Designing a minibinder for a Streptomyces inositol monophosphatase family protein

Our target was an inositol monophosphatase family protein from Streptomyces, possibly a single domain of it. The site was a largely nonpolar surface formed by two helices and neighbouring loops, with charged residues at its rim.

The target sequence: MDGALAGTGQAQPGHDPELAKRMGSAFAAMTNSTLYVRVSVPVTHQLAQVAAGRMDLHWQFDNVRSHAAGVLLVQEAGGVVTDIEGKPWELAGESYLAAAPGVHAAALEVLSAWAVG

The starting binder, 65 residues long: GRREIFEEAVDMLEELFPRLSKRLSKSRLRELFELFLKDFFREFEDDPDYEDAARALRRLIRQLR

Predicted complex (target, then binder):
Amino acid sequence: MDGALAGTGQAQPGHDPELAKRMGSAFAAMTNSTLYVRVSVPVTHQLAQVAAGRMDLHWQFDNVRSHAAGVLLVQEAGGVVTDIEGKPWELAGESYLAAAPGVHAAALEVLSAWAVG
Amino acid sequence: GRREIFEEAVDMLEELFPRLSKRLSKSRLRELFELFLKDFFREFEDDPDYEDAARALRRLIRQLR
């Protein structure tokens, strides 16, 4: 993973300090495990970058339903999308990890280790 | 700028089109790209330059049959 290009969107945690802490912990863990982490919008653009192979992984703790088309684009391009616990992606989910197939398992381990915290 | 983000989105969809058309019919692929574009521009709908860029991208997607 140390050569991977990672991205996440700017999420509004809804004044939830525990969600904000979780977001910061995930960012720190990814920064330690990847070449760089990009925090940017639009999130839909990052999903296209993963699908096209220009970004290796993208994760989000919110707004799962709003990105169904981008998730499908990644899946149809051969990428893997789950929630951050590795369960199949669902519209009602609270998180997702979209990644290249060779990177997804390692990225999931990074996110899962910090998500337990 | 933002025009560069829109141009990159177009480039990525053009790059993906031949790969995805091996798996999806042309009508299904256009539907997916149109839904993707709708989500993409919803994130930028406050930008005064979005309407011109959105029209350009929609025209391109229709032409990528």
């Amino acid at each position: 993973m140390d050569g991977a290009l990672a991205g996440t969107g700017q999420a509004q945690p809804g004044h939830d300090p525990e969600l904000a802490k979780r977001m910061g912990s995930a960012f720190a863990a990814m920064t330690n495990s990847t070449l760089y982490v990009r925090v940017s919008v639009p999130v839909t653009h990052q999903l296209a970058q993963v699908a096209a192979g220009r970004m290796d992984l993208h994760w989000q703790f919110d707004n799962v339903r709003s990105h169904a088309a981008g998730v499908l684009l990644v899946q149809e391009a051969g990428g893997v999308v789950t929630d951050i616990e590795g369960k199949p992606w669902e519209l009602a989910g609270e998180s997702y990890l979209a990644a290249a197939p060779g990177v997804h398992a390692a990225a999931l381990e990074v996110l899962s280790a910090w998500a337990v915290g | 700028g933002r025009r560069e983000i829109f141009e990159e989105a177009v480039d990525m969809l053009e790059e993906l089109f031949p790969r995805l058309s091996k798996r999806l019919s042309k009508s299904r692929l256009r539907e997916l790209f149109e839904l993707f574009l709708k989500d993409f521009f919803r994130e930028f709908e406050d930008d005064p330059d979005y309407e011109d860029a959105a029209r350009a991208l929609r025209r391109l997607i229709r032409q990528l049959r």

Every structure and every verdict on binding here came from computation, and none from experiment.

At the outset, the binder's first helix laid M12 and L16 across a patch formed by target A48, A51, A52 and L73, while binder E8 and E15 paired with target R54. From the second helix, F36, F40 and E43 gathered around target T44. A script then chose substitutions, each time applying them to the best design so far, which I'll call the parent.

1. The first design combined E8->R, L24->F and E43->P. Binder E8 had hydrogen-bonded to target H45 and Q49 besides pairing with R54, loop residue L24 had rested on target E76, and E43 had hydrogen-bonded to target V43 and T44. Predicted affinity fell sharply, and the parent stayed. The variant could not be placed reliably on the target. Arginine might have repelled target R54, and proline would have removed the glutamate's hydrogen bonds while straining the helix, but the three effects could not be separated.

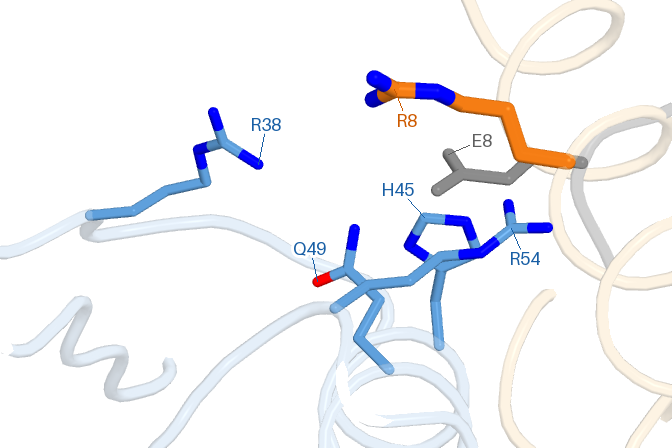
E8->R is overlaid on the parent's pose near target R38, H45, Q49 and R54, with the old side chain gray, the new one orange and target residues blue. These views use one predicted model apiece and draw its polar contacts as dashes; the description keeps to bonds found in a majority of the models.

2. Next came R59->D, in the binder's third helix, where the arginine had no lasting contact with the target. Predicted affinity was about the same, and the substitution was not kept. The aspartate found no partner either, which probably explains why reversing the charge mattered so little.

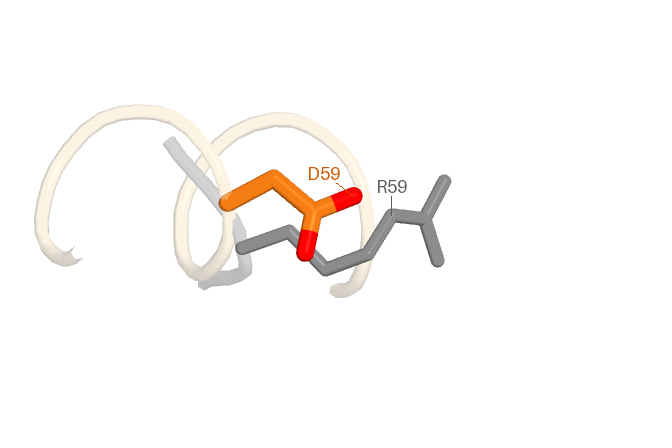
R59->D is shown with no target residue close enough to draw.

3. L24->M changed the loop leucine that lay against target E76. This design was predicted to bind better and became the parent. Methionine kept the contact with E76, and binder L32 gained one with target A69. Perhaps the flexible, unbranched side chain allowed the neighbouring helix to settle more closely.

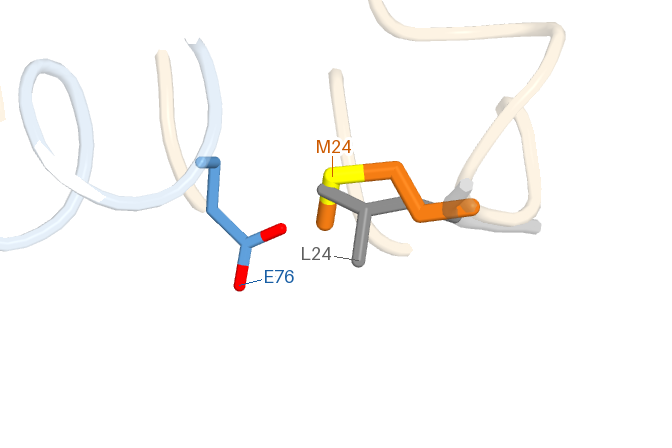
L24->M is shown beside target E76.

4. Now consider A9->I, L35->A and D39->E together. In the first helix, A9 had only grazed target H45. In the second, L35 had grazed target A69, and D39 had hydrogen-bonded to that residue's backbone. Predicted affinity rose, and all three were carried forward. I9 now pressed against H45, while A35 remained marginal. E39 lay along target S66, H67 and A69 and hydrogen-bonded to the backbone of A68, A69 and G70. Backbone NH groups at the start of a helix are good partners for a carboxylate, and glutamate's extra carbon plausibly brought them within reach, though the credit belongs to the set. The gain came even as binder E8 lost its links to target Q49 and R54.

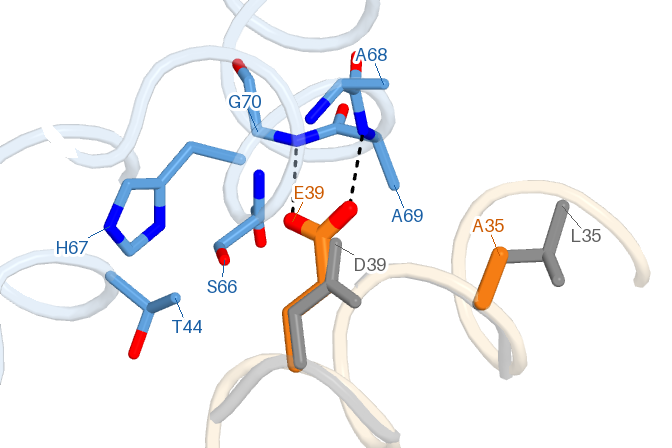
D39->E and L35->A are shown with target T44 and the stretch from S66 to G70.

5. E8->D was paired with F44->I. By this point, binder E8 retained just its hydrogen bond to target H45, and F44, in the second helix, sat against target P42. The pair was predicted to boost binding, so both entered the parent. D8 kept the bond to H45 and restored the salt bridge with target R54. I44 still covered P42, and binder F36 picked up target A69. The shorter acid may have fitted better between H45 and R54, although the isoleucine could also have contributed.

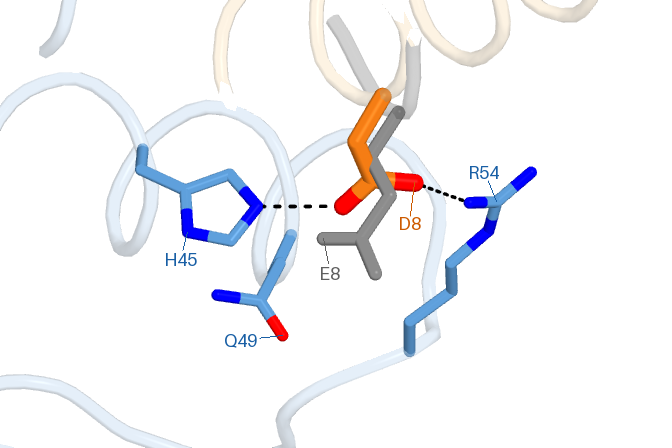
E8->D is shown among target H45, Q49 and R54.

6. Q63->E put an acid near the end of the third helix, replacing a glutamine that stood clear of the target. The design was predicted to bind about as well as the parent, which was retained. The glutamate also stayed out of the interface, so its charge presumably had little to act on.

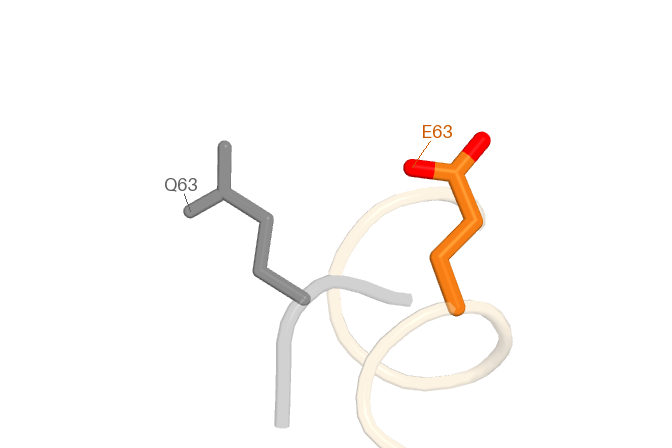
Q63->E is shown with the old binder overlaid on the new pose and no target residue within drawing range.

7. With E15->D, we shortened a first-helix acid that formed a salt bridge with target R54. Predicted affinity hardly moved, and the parent kept its glutamate. D15 lost the bridge and merely brushed target A52. That bridge therefore seemed dispensable, perhaps because binder D8 also paired with R54, or because exposed ion pairs compete with water and often contribute little.

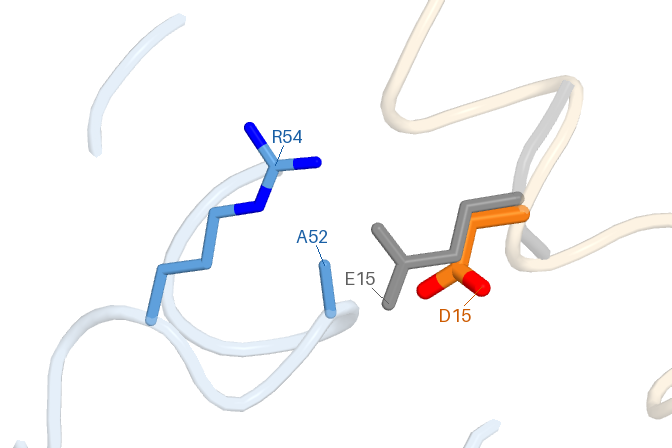
E15->D is shown with target A52 and R54.

8. F33->W, E39->W and E43->K all fell in the second helix. F33 had contacted target L73, E39 had bonded to the target backbone from A68 to G70, and E43 had done likewise at V43 and T44. This combination was predicted to bind far worse and was dropped. W33 made only glancing contact with L73, W39 turned toward target P42 and T44, and K43 had no stable partner. Binder F36 and F40 also lost some packing. My reading is that removing both carboxylates from their backbone sites was costly, though the added bulk could have done harm too.

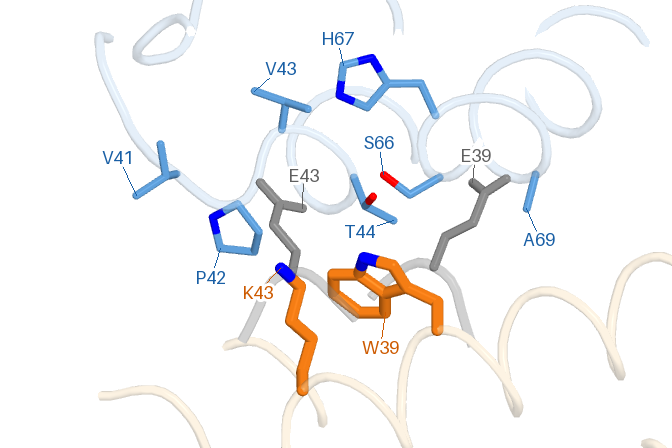
E39->W and E43->K are shown with target V41 through T44, S66, H67 and A69.

9. R28->E reversed a charge early in the second helix, at an arginine with no persistent target contact. Predicted affinity decreased greatly, and the parent stood. No dependable bound arrangement emerged, and the contacts did not explain why. Repulsion from nearby target E76 was one possibility, and a disturbance within the binder was another.

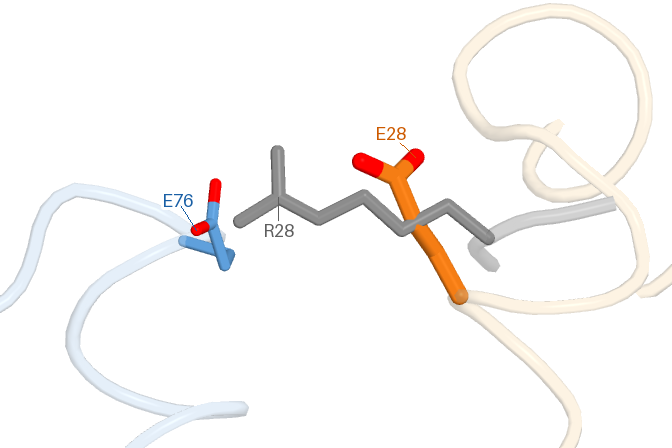
R28->E is overlaid on the parent's pose near target E76.

10. R19->K exchanged one basic residue for another in the first helix, where the arginine had been skimming target A51, A52 and A77. Predicted affinity held roughly level, and arginine was retained. Lysine made just a faint contact with A77. Such a loosely engaged position apparently accommodated either side chain.

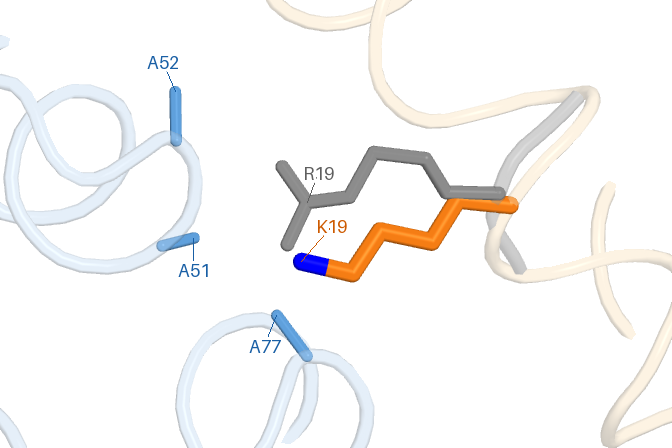
R19->K is shown near target A51, A52 and A77.

11. Then came L13->P, E39->S and F40->L. Binder L13, in the first helix, had lightly touched target L73, E39 had held the target backbone from A68 to G70, and F40 had covered target P42 and T44. Together they were predicted to diminish binding severely, and none was kept. Without a trustworthy model of the complex, I can offer only chemistry. Proline tends to break a helix, serine lacks glutamate's reach and charge, and leucine offers less surface than phenylalanine. Any of these might have been responsible.

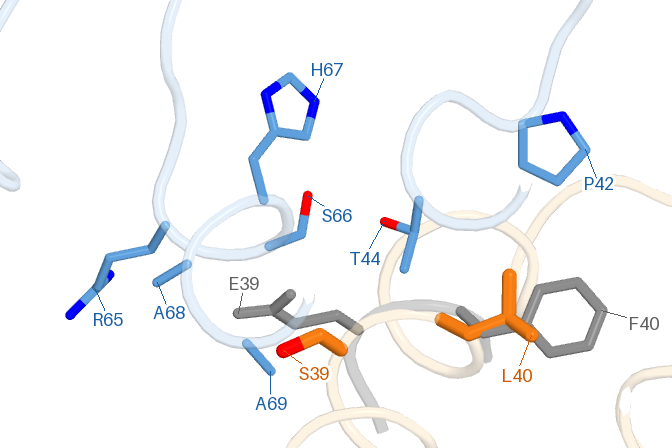
E39->S and F40->L are shown with target P42, T44 and the stretch from R65 to A69.

12. F40->Q, on its own, replaced the ring lying over target P42 and T44 with a polar amide. Predicted affinity fell steeply, so phenylalanine stayed. Q40 still touched T44 and even hydrogen-bonded to it, but it lost P42. Elsewhere, binder L32, F36 and E43 lost their packing against target A69, A48 and P42, respectively. The ring seemed to help seat the whole second helix, a role that a new hydrogen bond apparently could not replace.

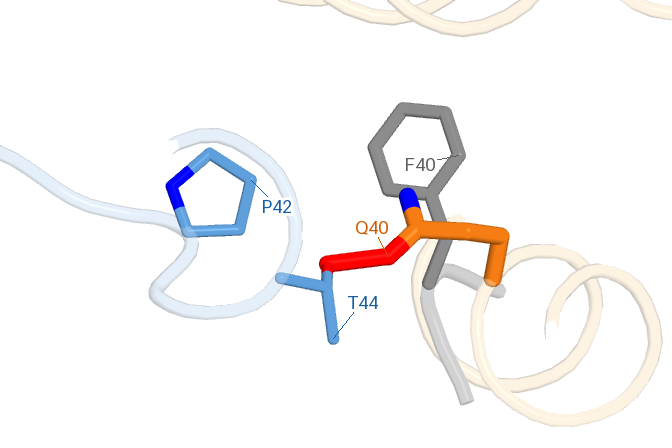
F40->Q is shown against target P42 and T44.

13. M12->Q and L16->I altered the middle of the first helix. M12 had stretched across target A48, Q49, A52 and R54, and L16 had nestled among target A51, A52 and L73. The design was predicted to bind much worse and was set aside. Its position on the target was uncertain. An alanine-rich surface offers little to a buried amide, and isoleucine branches closer to the backbone than leucine does, so polarity, shape or both may have spoiled the fit.

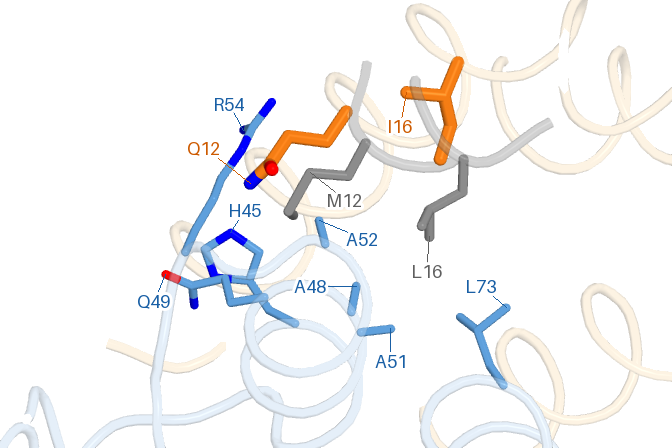
M12->Q and L16->I are overlaid on the parent's pose, with target residues including A48, A51, A52 and L73.

14. Another design brought together L13->Q, M24->K and A35->G. In the parent, these binder residues made only slight contact with target L73, E76 and A69, respectively. There was a large decrease in predicted affinity, and the parent was unchanged. No reliable complex was obtained, so the new contacts were unknown. The damage may have been internal, since glutamine could weaken the binder's nonpolar core and glycine could loosen its second helix. Any attraction between the lysine and E76 was evidently insufficient.

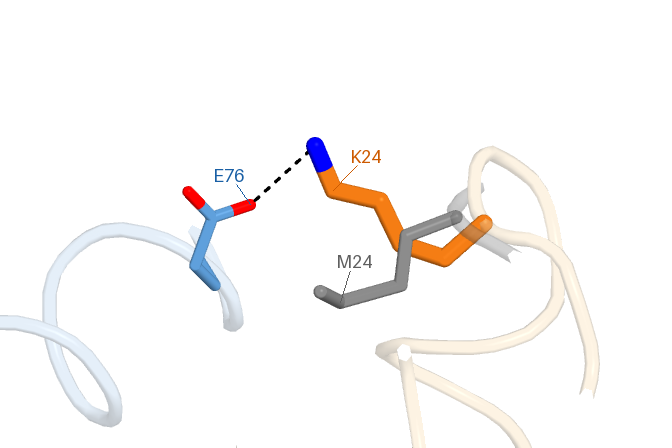
M24->K is shown next to target E76.

15. R2->M changed the beginning of the first helix, where the arginine had no regular partner on the target. Predicted affinity increased, and this design became the parent. Methionine reached target P42, probably extending the nonpolar cover over a proline ring that the second helix already contacted.

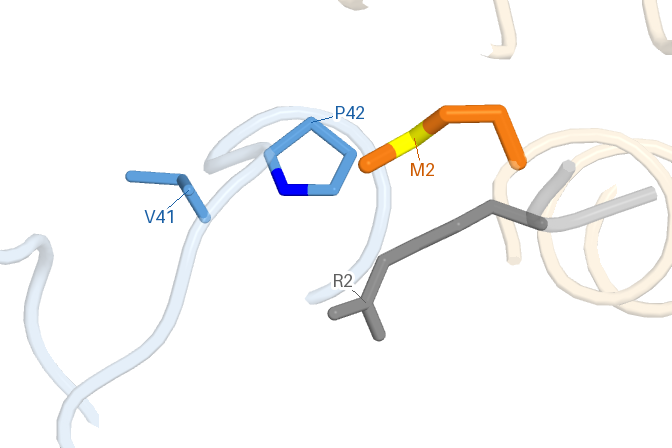
R2->M is shown with target V41 and P42.

16. I5->V, F41->L and L57->A trimmed one side chain in each helix. Binder I5 had leaned on target P42 and H45, whereas F41 and L57 had no sustained contact with the target. The trio was predicted to boost binding and was adopted. V5 kept both partners, L41 and A57 remained outside the interface, and binder E43 gained contact with target H67. The smaller side chains may have let the helices adjust, but the contacts did not reveal which substitution mattered.

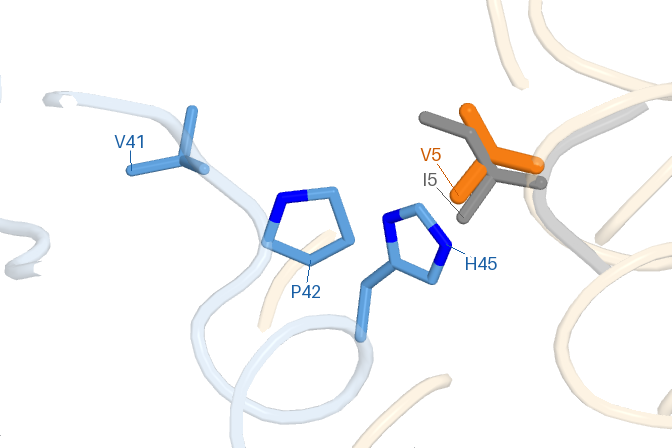
I5->V is shown with target V41, P42 and H45.

That last design was the best overall, and it was predicted to bind far better than the starting binder. It carried R2->M, I5->V, E8->D, A9->I, L24->M, L35->A, D39->E, F41->L, F44->I and L57->A.

Its sequence: GMREVFEDIVDMLEELFPRLSKRMSKSRLRELFEAFLKEFLREIEDDPDYEDAARAARRLIRQLR

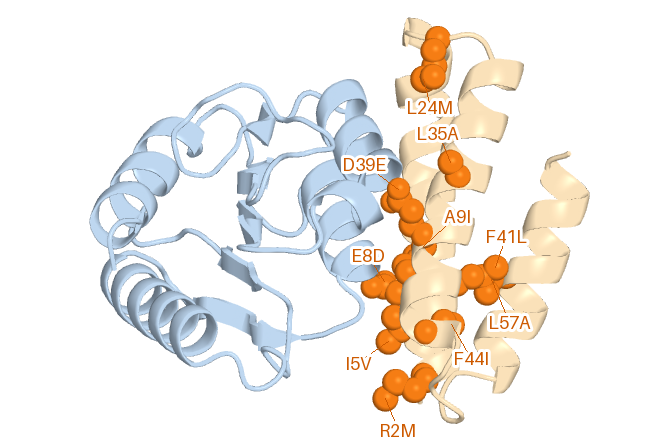
The whole final complex is shown with the target pale blue, the binder pale orange and the side chains that differ from the start as orange spheres.

So what did this target want? First, the predictions favored a nonpolar centre. In the final, confidently modelled interface, binder M12 and L16 covered the target's alanine patch, L32, F33 and F36 surrounded target L73, and the F40 ring lay over target P42 and T44. Nonpolar side chains also suited the edges, with V5 and I9 against target H45 and M24 against target E76. Methionine was favored at binder position 2, although its contact with P42 was no longer evident in the final model.

Second, the predictions favored well-placed acids: glutamates at binder positions 39 and 43, reaching the backbone where the two target helices begin, and aspartate at position 8, beside target H45 and R54. These were changed only alongside other residues, so their individual importance remained an inference. Binder positions 15, 19, 59 and 63 tolerated the substitutions tried.

Finally, the predictions argued against glutamine in place of the ring at binder position 40, and against glutamate at position 28. With the caution due to combined substitutions, they also argued against removing the backbone-binding glutamates, making positions 12 or 13 polar, and putting proline or glycine into the contacting helices.